Engineer: What surface does the binder cover on this fungal Ecp2 effector protein domain-containing protein? Here are the chains.

Target: MQFWALLTAVMATVVSAFPLEAAEDTGVTFYEHVNFAGYHYTIPSINRCWPMPQTISQKVSSVRFSRSGVSCAVFRNRSCLPPVLYAGIRETIRDLHLIGIGDEVGSVFCSGINRDDALNEEWLDGWL

Starting minibinder: QELLRKFREFLRSSGNVEEAFGLFLNYIARNYGDDDEMTPEELEEYAAIMRAFEEYFRRRREAQ

Computed backbone of the complex, before any changes:
């Protein structure tokens, strides 16, 4: 039971109202300025959409990965809807303008790239 | 339902839900850029896949 991660108040202001997941150290931090300067935001968890806080939305200029095994896609809108600005960000980028997406990020969806044993497609049919 | 079929293909070829989703987002990035707007039906499929993926990992954390 990880409802006490204090994410309730923070998540209600940042995310569009889903119950709290367990907080984890995602190791993925987005920054207002190049070279990890200015306001920053570490995403609370992987495997879901996170809008950037308004303080850095469409100002994000660098991203730091402090661990491996995470891959991120970034979007201009705040809801992780297409089009995708860039997919497959897996490592620290000191200046996002160098790949053409500086000051454009409004949301992010990160997922793990470690092996996973789930091959059962029935769960997908059950949700659609 | 083309998007759902593509996601199932990625699941089968990779054998891994997280990897399949990464491949799926790369596919979306390549095929639905600024000039290739999704239809309402495609957006609905995309949203359903996103919800299914998020729910899959929520259930896994609860089962652990």
């Amino acid at each position: 039971m990880q409802f006490w991660a204090l994410l309730t108040a923070v998540m209600a202001t940042v995310v569009s109202a889903f119950p709290l997941e367990a907080a984890e150290d995602t190791g993925v931090t987005f920054y207002e300025h190049v070279n990890f300067a200015g306001y920053h935001y570490t995403i609370p968890s992987i495997n879901r959409c996170w809008p950037m806080p308004q303080t850095i939305s469409q100002k994000v200029s660098s991203v730091r990965f402090s661990r491996s095994g995470v891959s991120c896609a970034v979007f201009r809108n705040r809801s992780c809807l297409p089009p995708v600005l860039y997919a497959g960000i897996r490592e620290t980028i000191r200046d996002l303008h160098l790949i053409g997406i500086g000051d454009e990020v409004g949301s992010v969806f990160c997922s793990g790239i470690n092996r996973d044993d789930a091959l059962n497609e029935e769960w997908l049919d059950g949700w659609l | 339902q083309e998007l759902l079929r593509k996601f199932r293909e990625f699941l089968r070829s990779s054998g891994n839900v997280e990897e399949a989703f990464g491949l799926f987002l790369n596919y979306i990035a390549r095929n639905y850029g600024d000039d290739d707007e999704m239809t309402p039906e495609e957006l609905e499929e995309y949203a359903a896949i996103m919800r299914a993926f998020e729910e899959y990992f929520r259930r896994r954390r609860e089962a652990q």

Analyst: It covers a largely hydrophobic stretch of the target: a strand face around Phe109 and Ser111, loops carrying Asn47, Arg48 and Pro82, and a helical end with Trp123, Leu124 and Trp127. All three binder helices take part. The structures and binding outcomes here are computed predictions, with no assay behind them.

Engineer: The starting binder is our working design. Does a mutant with Ile28Tyr and Glu54Gln outperform it?

Analyst: No, it is predicted to bind far worse, and no reliable placement emerges. In the working design, Ile28 in helix 2 rests against target Pro82 and Val84. Glu54 in helix 3 meets target Arg48 and Phe109 and hydrogen-bonds to the Cys49 backbone. Tyrosine adds bulk and glutamine removes a charge near an arginine; either could be responsible.

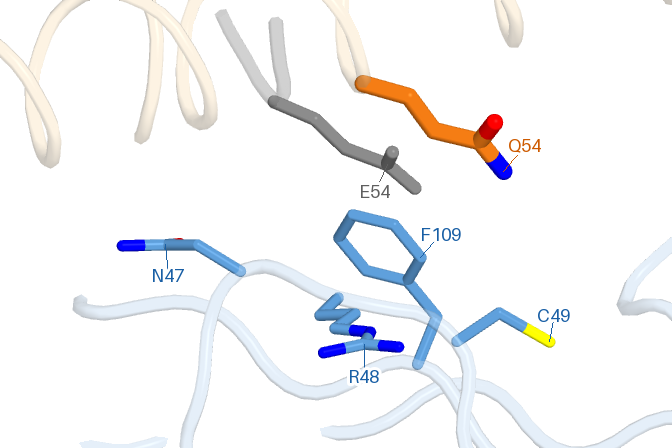
Glu54Gln near target Asn47, Arg48, Cys49 and Phe109, with the old side chain gray, the new one orange and target residues blue. In every panel, a dashed line is a polar contact in that particular model; the text goes by what most predictions agree on, which may be fewer bonds.

Engineer: True or false: Gly15Met with Ala52Met changes binding very little.

Analyst: False; predicted binding deteriorates. Loop residue 15 only grazes target Leu119 either way, and Met52 in helix 3 keeps alanine's partners, target Trp123 and Trp127. However, binder Leu4, Phe7 and Arg8 lose their hold on target Leu124 and Leu128. The added bulk at either position may displace helix 1.

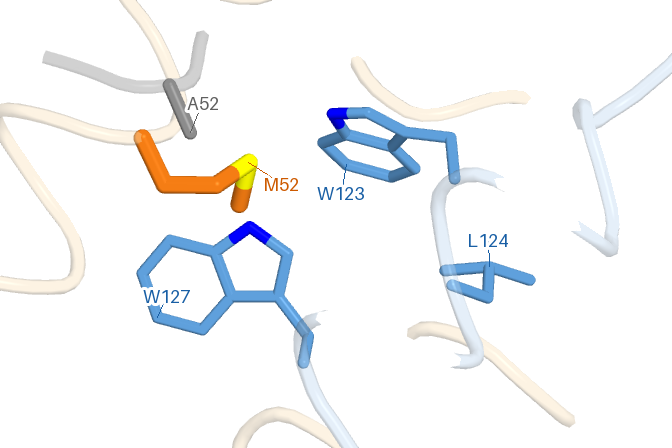
Ala52Met with target Trp123, Leu124 and Trp127.

Engineer: Does the Phe53Leu mutant bind more or less avidly than the working design?

Analyst: Less avidly, by prediction. Phe53 in helix 3 lies against target Asn47, Phe109 and Ser111, whereas leucine leaves these and only brushes Trp123. Binder Phe21 gains contact with target Ser111, but that apparently cannot replace a broad hydrophobic ring.

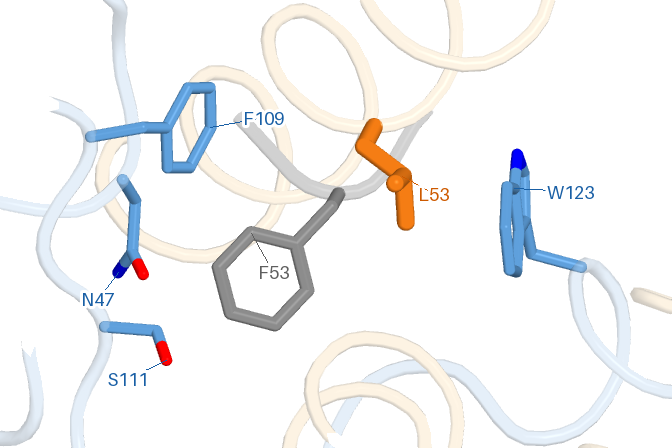
Phe53Leu with target Asn47, Phe109, Ser111 and Trp123.

Engineer: Should I prioritize Arg60Ile?

Analyst: No, expected binding falls. Neither side chain at this position late in helix 3 keeps a stable contact with the target, and the mutant even gains contacts elsewhere, so the contacts don't explain the loss.

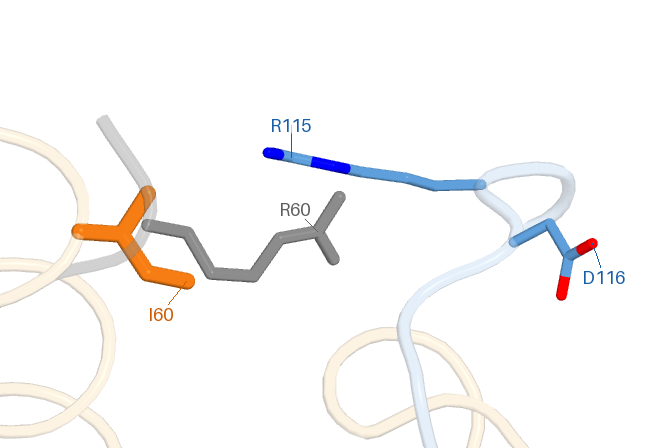
Arg60Ile with target Arg115 and Asp116.

Engineer: Is it correct that Asn16Gly with Phe21Tyr beats the working design?

Analyst: No, it underperforms in the model. Binder loop residue Asn16 leans on target Arg115, while glycine only skims Asp116 and Asp117. In helix 2, Tyr21 retains phenylalanine's contact with target Phe109. A floppier loop or a hydroxyl in a greasy spot could each cost something.

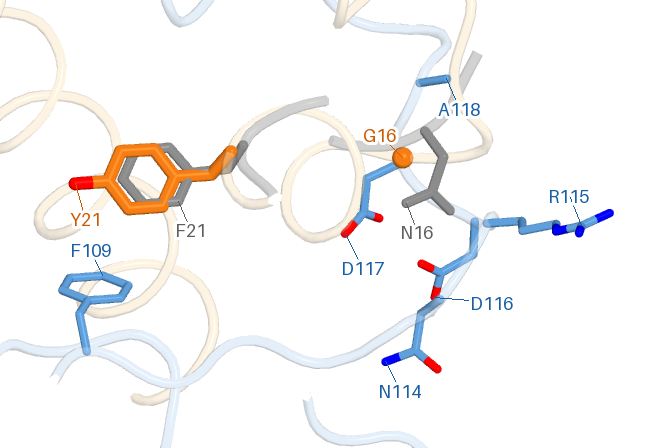
Asn16Gly and Phe21Tyr with target Phe109 and the stretch from Asn114 to Ala118.

Engineer: True or false: Arg12Gln with Phe53His makes little difference.

Analyst: False; computed binding weakens. Arg12 in helix 1 forms a salt bridge with target Glu121, and glutamine finds no lasting partner. His53 still meets target Asn47 and Phe109, adding a hydrogen bond to Asn47, but loses Ser111. A smaller, more polar ring may fill this site less well, though the swaps cannot be separated here.

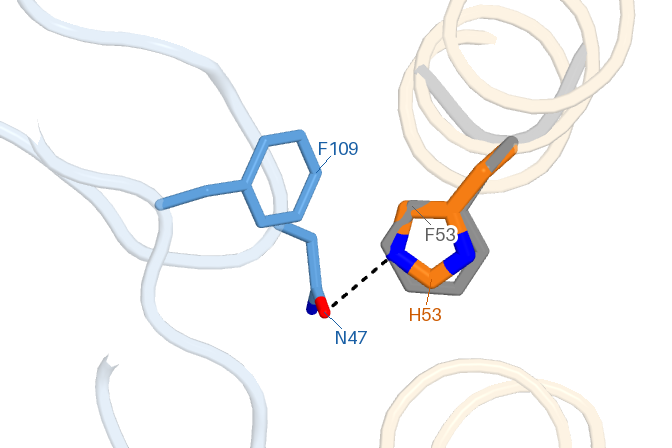
Phe53His with target Asn47 and Phe109, the old binder overlaid on the new pose.

Engineer: Does Arg12His alone bind more or less avidly?

Analyst: About equally, the prediction says. Histidine trades the salt bridge for a hydrogen bond and close contact with the same target Glu121. That suggests the salt bridge itself is dispensable. The working design keeps arginine.

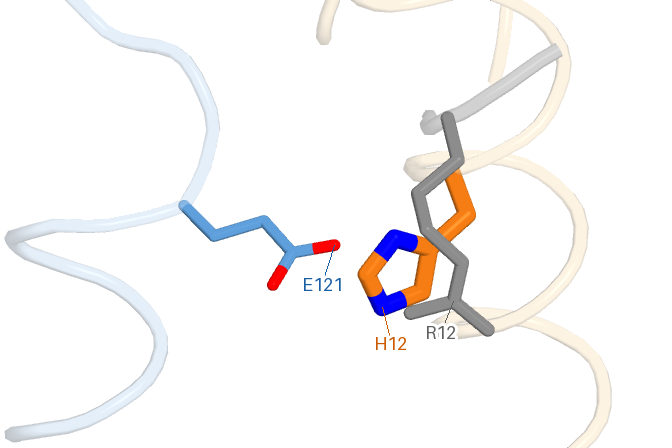
Arg12His with target Glu121.

Engineer: Is Arg58Met worth prioritizing?

Analyst: There is no particular reason to; predicted binding is essentially unchanged. Neither residue at this helix 3 position engages the target consistently, which probably explains the tolerance. The working design stays as it is.

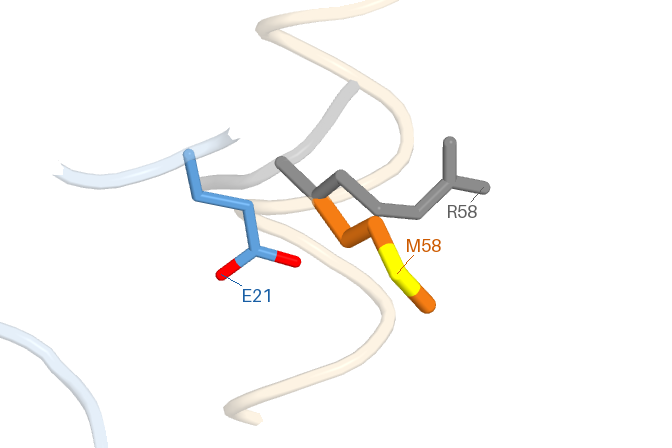
Arg58Met with target Glu21.

Engineer: Would it be correct to say Tyr56Leu outperforms the working design?

Analyst: Yes, by a large predicted margin. Tyr56 in helix 3 lies against target Trp123; leucine keeps that contact and also reaches Leu119. A compact, nonpolar side chain plausibly nestles between them better than a long ring with a hydroxyl. Elsewhere, binder Leu11, Glu18 and Leu25 pick up target Glu121, Asn47 and Ala73, respectively, while binder Arg8 leaves target Leu124. This mutant becomes the working design.

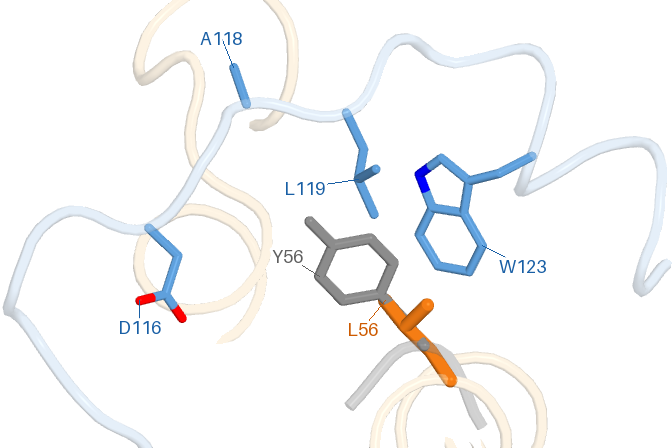
Tyr56Leu with target Asp116, Ala118, Leu119 and Trp123.

Engineer: True or false: adding Leu25Ile and Arg51Ala changes little.

Analyst: False; modelled binding improves. Residue 25 in helix 2 moves from target Ala73 to Ala87, while residue 51 in helix 3 has no persistent partner before or after. The binder settles differently: its Phe21 gains target Ser111 and its Phe57 gains target Phe109. Binder Arg8 gives up a salt bridge with target Asp125 and meets Leu128, as binder Leu4 and Phe7 lose contacts. Isoleucine's shape or alanine's helix preference might help, but neither is isolated. Both join Leu56 in the working design.

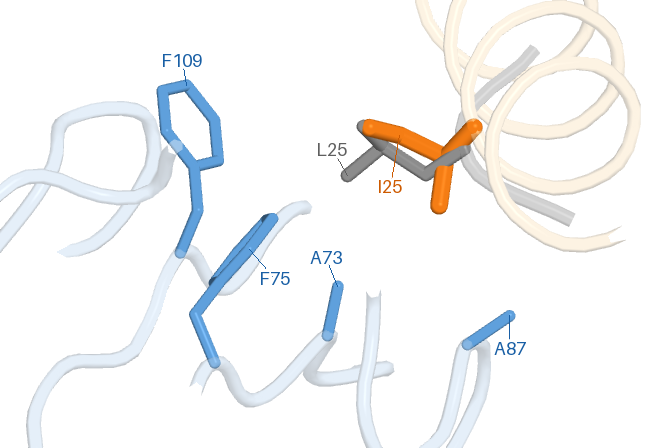
Leu25Ile with target Ala73, Phe75, Ala87 and Phe109.

Engineer: Does Phe57Leu bind more or less avidly than that?

Analyst: Far less avidly, by prediction. Phe57 in helix 3 spans target Asn47 and Phe109, and leucine keeps only Asn47. Binder Phe21 also loses target Ser111. Binder Asn16 and Glu18 make new polar contacts with target Arg115, but these seem a poor exchange for thinner coverage of the strand face.

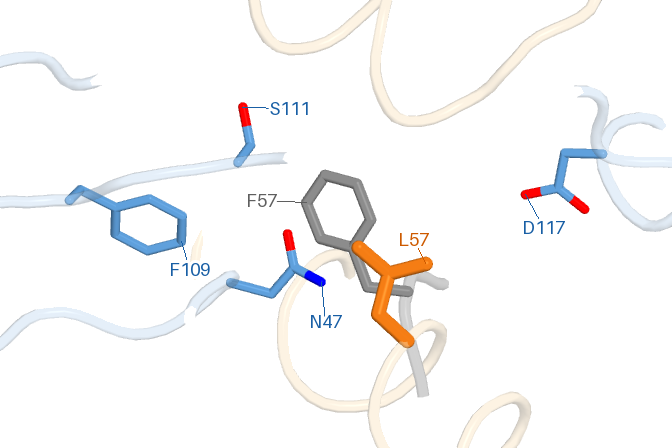
Phe57Leu with target Asn47, Phe109, Ser111 and Asp117.

Engineer: Should Asn16Leu with Gln64Asn be a priority?

Analyst: No, expected binding drops sharply. Asn16 lightly touches target Arg115, Asp117 and Leu119, while leucine grazes only Asp117. Gln64, at the binder's end, hydrogen-bonds to target Asp117, and the shorter asparagine loses that bond. Asn16 may also help shape the binder's loop, so either swap could matter.

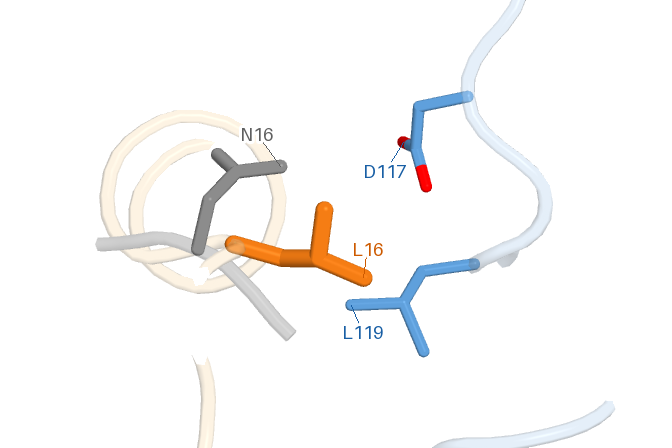
Asn16Leu with target Asp117 and Leu119, the old binder overlaid on the new pose.

Engineer: Is it correct that Glu18Lys outperforms the working design?

Analyst: No, it is predicted to underperform. Glu18, early in helix 2, sits against target Gly112. Lysine instead forms a salt bridge with target Asp117, and binder Arg8 loses target Leu128. An exposed salt bridge often earns little, and this one may not repay the contacts given up.

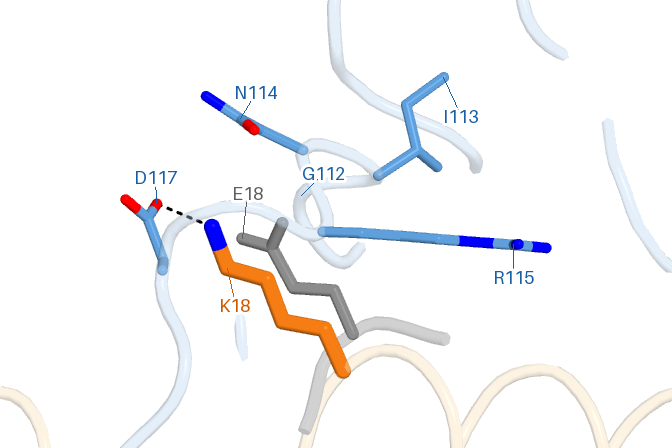
Glu18Lys with target Gly112, Ile113, Asn114, Arg115 and Asp117.

Engineer: True or false: Arg8Glu with Met50Trp leaves binding much the same.

Analyst: False; predicted binding deteriorates greatly, and the model cannot place the binder with confidence. In the working design, Arg8 in helix 1 lies along target Trp127 and Leu128, and Met50 in helix 3 touches target Phe109. Glutamate puts a negative charge near an acidic target helix, and tryptophan may overcrowd the strand face. Either is a plausible cause.

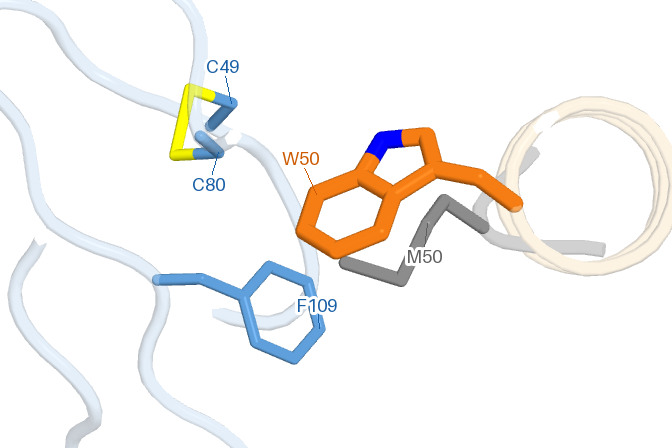
Met50Trp with target Cys49, Cys80 and Phe109.

Engineer: Does Phe21Gln with Glu55Lys bind more or less avidly?

Analyst: Far less avidly in the model, again without a dependable arrangement. Phe21 covers target Phe109 and Ser111, while Glu55 in helix 3 only skims target Trp123. Losing the aromatic ring is the more obvious suspect, but the charge reversal could contribute.

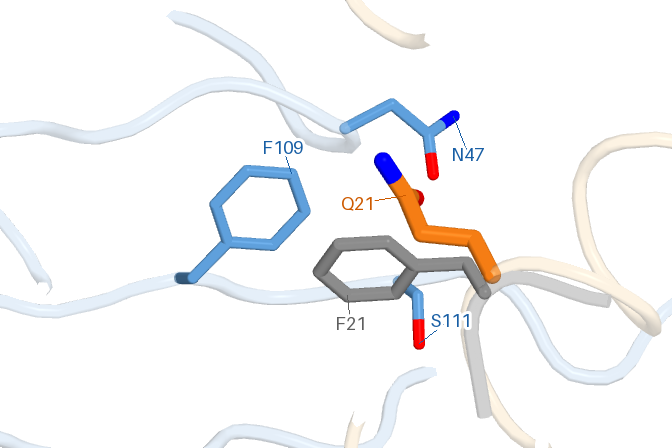
Phe21Gln with target Asn47, Phe109 and Ser111.

Engineer: Should I prioritize Phe57Met?

Analyst: Not especially; computed binding is about level. Like leucine, methionine keeps target Asn47 and loses Phe109, so that loss alone cannot explain leucine's result. Here the binder repositions, and its Phe53 comes back against target Asn47, Phe109 and Ser111. Flexible methionine may allow a compensation that branched leucine does not. The working design keeps Phe57.

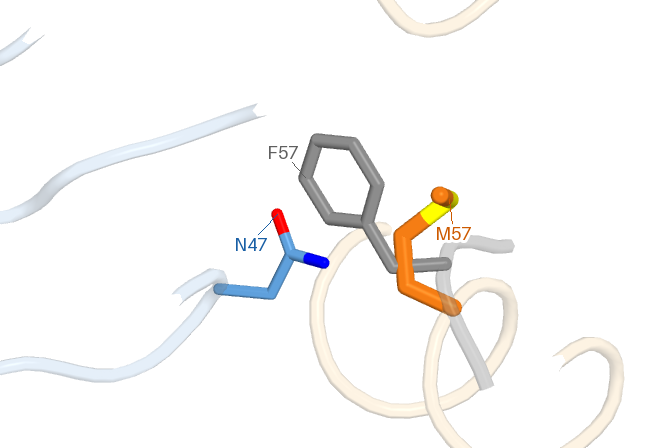
Phe57Met with target Asn47, the old binder overlaid on the new pose.

Engineer: Is it correct that Arg59Glu beats the working design?

Analyst: No, predicted performance is on par. Arg59 in helix 3 rests against target Trp123, and glutamate hydrogen-bonds to it instead. One interaction seems to stand in for the other, and the swap is not carried forward.

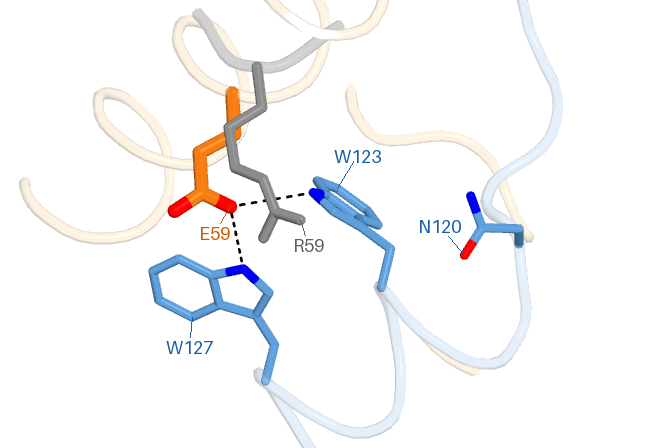
Arg59Glu with target Asn120, Trp123 and Trp127.

Engineer: True or false: Glu54Arg has little effect.

Analyst: False; modelled binding worsens. Arginine keeps glutamate's contacts with target Arg48 and Phe109 but brings a positive charge close to Arg48. Repulsion is the likely cost, so Glu54 stays.

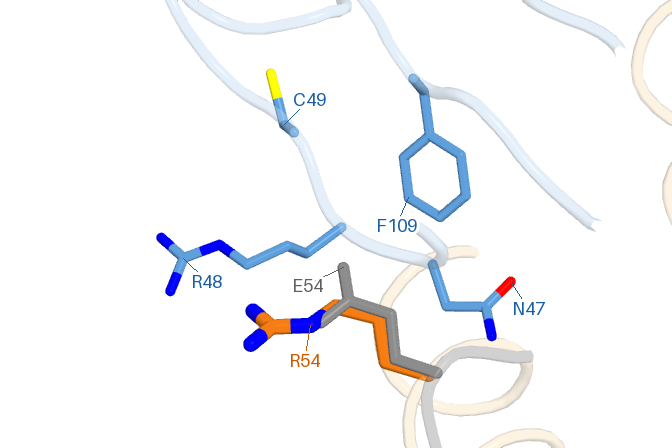
Glu54Arg with target Asn47, Arg48, Cys49 and Phe109.

Engineer: Which design is best overall?

Analyst: The one carrying Leu25Ile, Arg51Ala and Tyr56Leu. It is predicted to bind far better than the start, with a confidently modelled interface.

Its sequence: QELLRKFREFLRSSGNVEEAFGLFINYIARNYGDDDEMTPEELEEYAAIMAAFEELFRRRREAQ

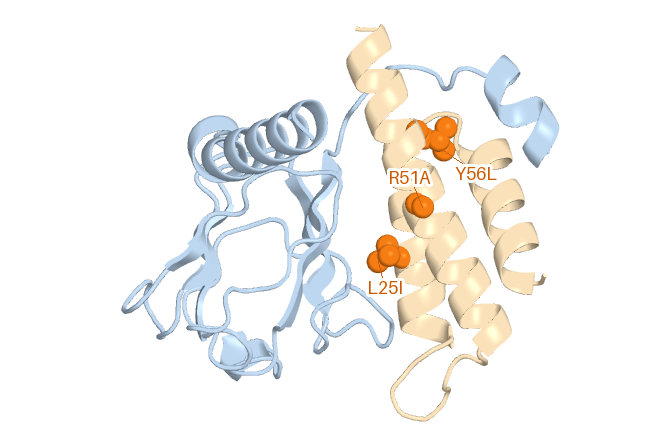
The whole final complex, with the target pale blue, the binder pale orange and side chains that differ from the start as orange spheres.

Engineer: So what does this target want from a binder?

Analyst: The predictions favor hydrophobic cover over target Phe109, supplied by binder Phe21, Met50 and Phe57, with methionine an acceptable substitute at 57. Binder Phe53 is worth keeping too, although its contacts vary with the pose. Against target Trp123, they favor compact leucine at binder 56, the clearest gain from a single swap. Isoleucine at 25 and alanine at 51 are favored as a pair.

Around that center, binder Ile28, Met38 and Tyr46 cover target Pro82, while binder Phe7, Arg8, Leu11 and Ala52 meet the target's helical end. Glutamate is favored over a positive side chain at binder 54, beside target Arg48, and at binder 18. Binder positions 12, 58 and 59 show some tolerance.

The predictions argue against leucine at binder 53 or 57 and isoleucine at 60. Added bulk at 15, 28, 50 or 52, a more polar residue at 21, and replacing Arg8, Asn16 or Gln64 also deserve caution, though that evidence comes only from paired swaps. Above all, avoid trading hydrophobic coverage for a new salt bridge or hydrogen bond.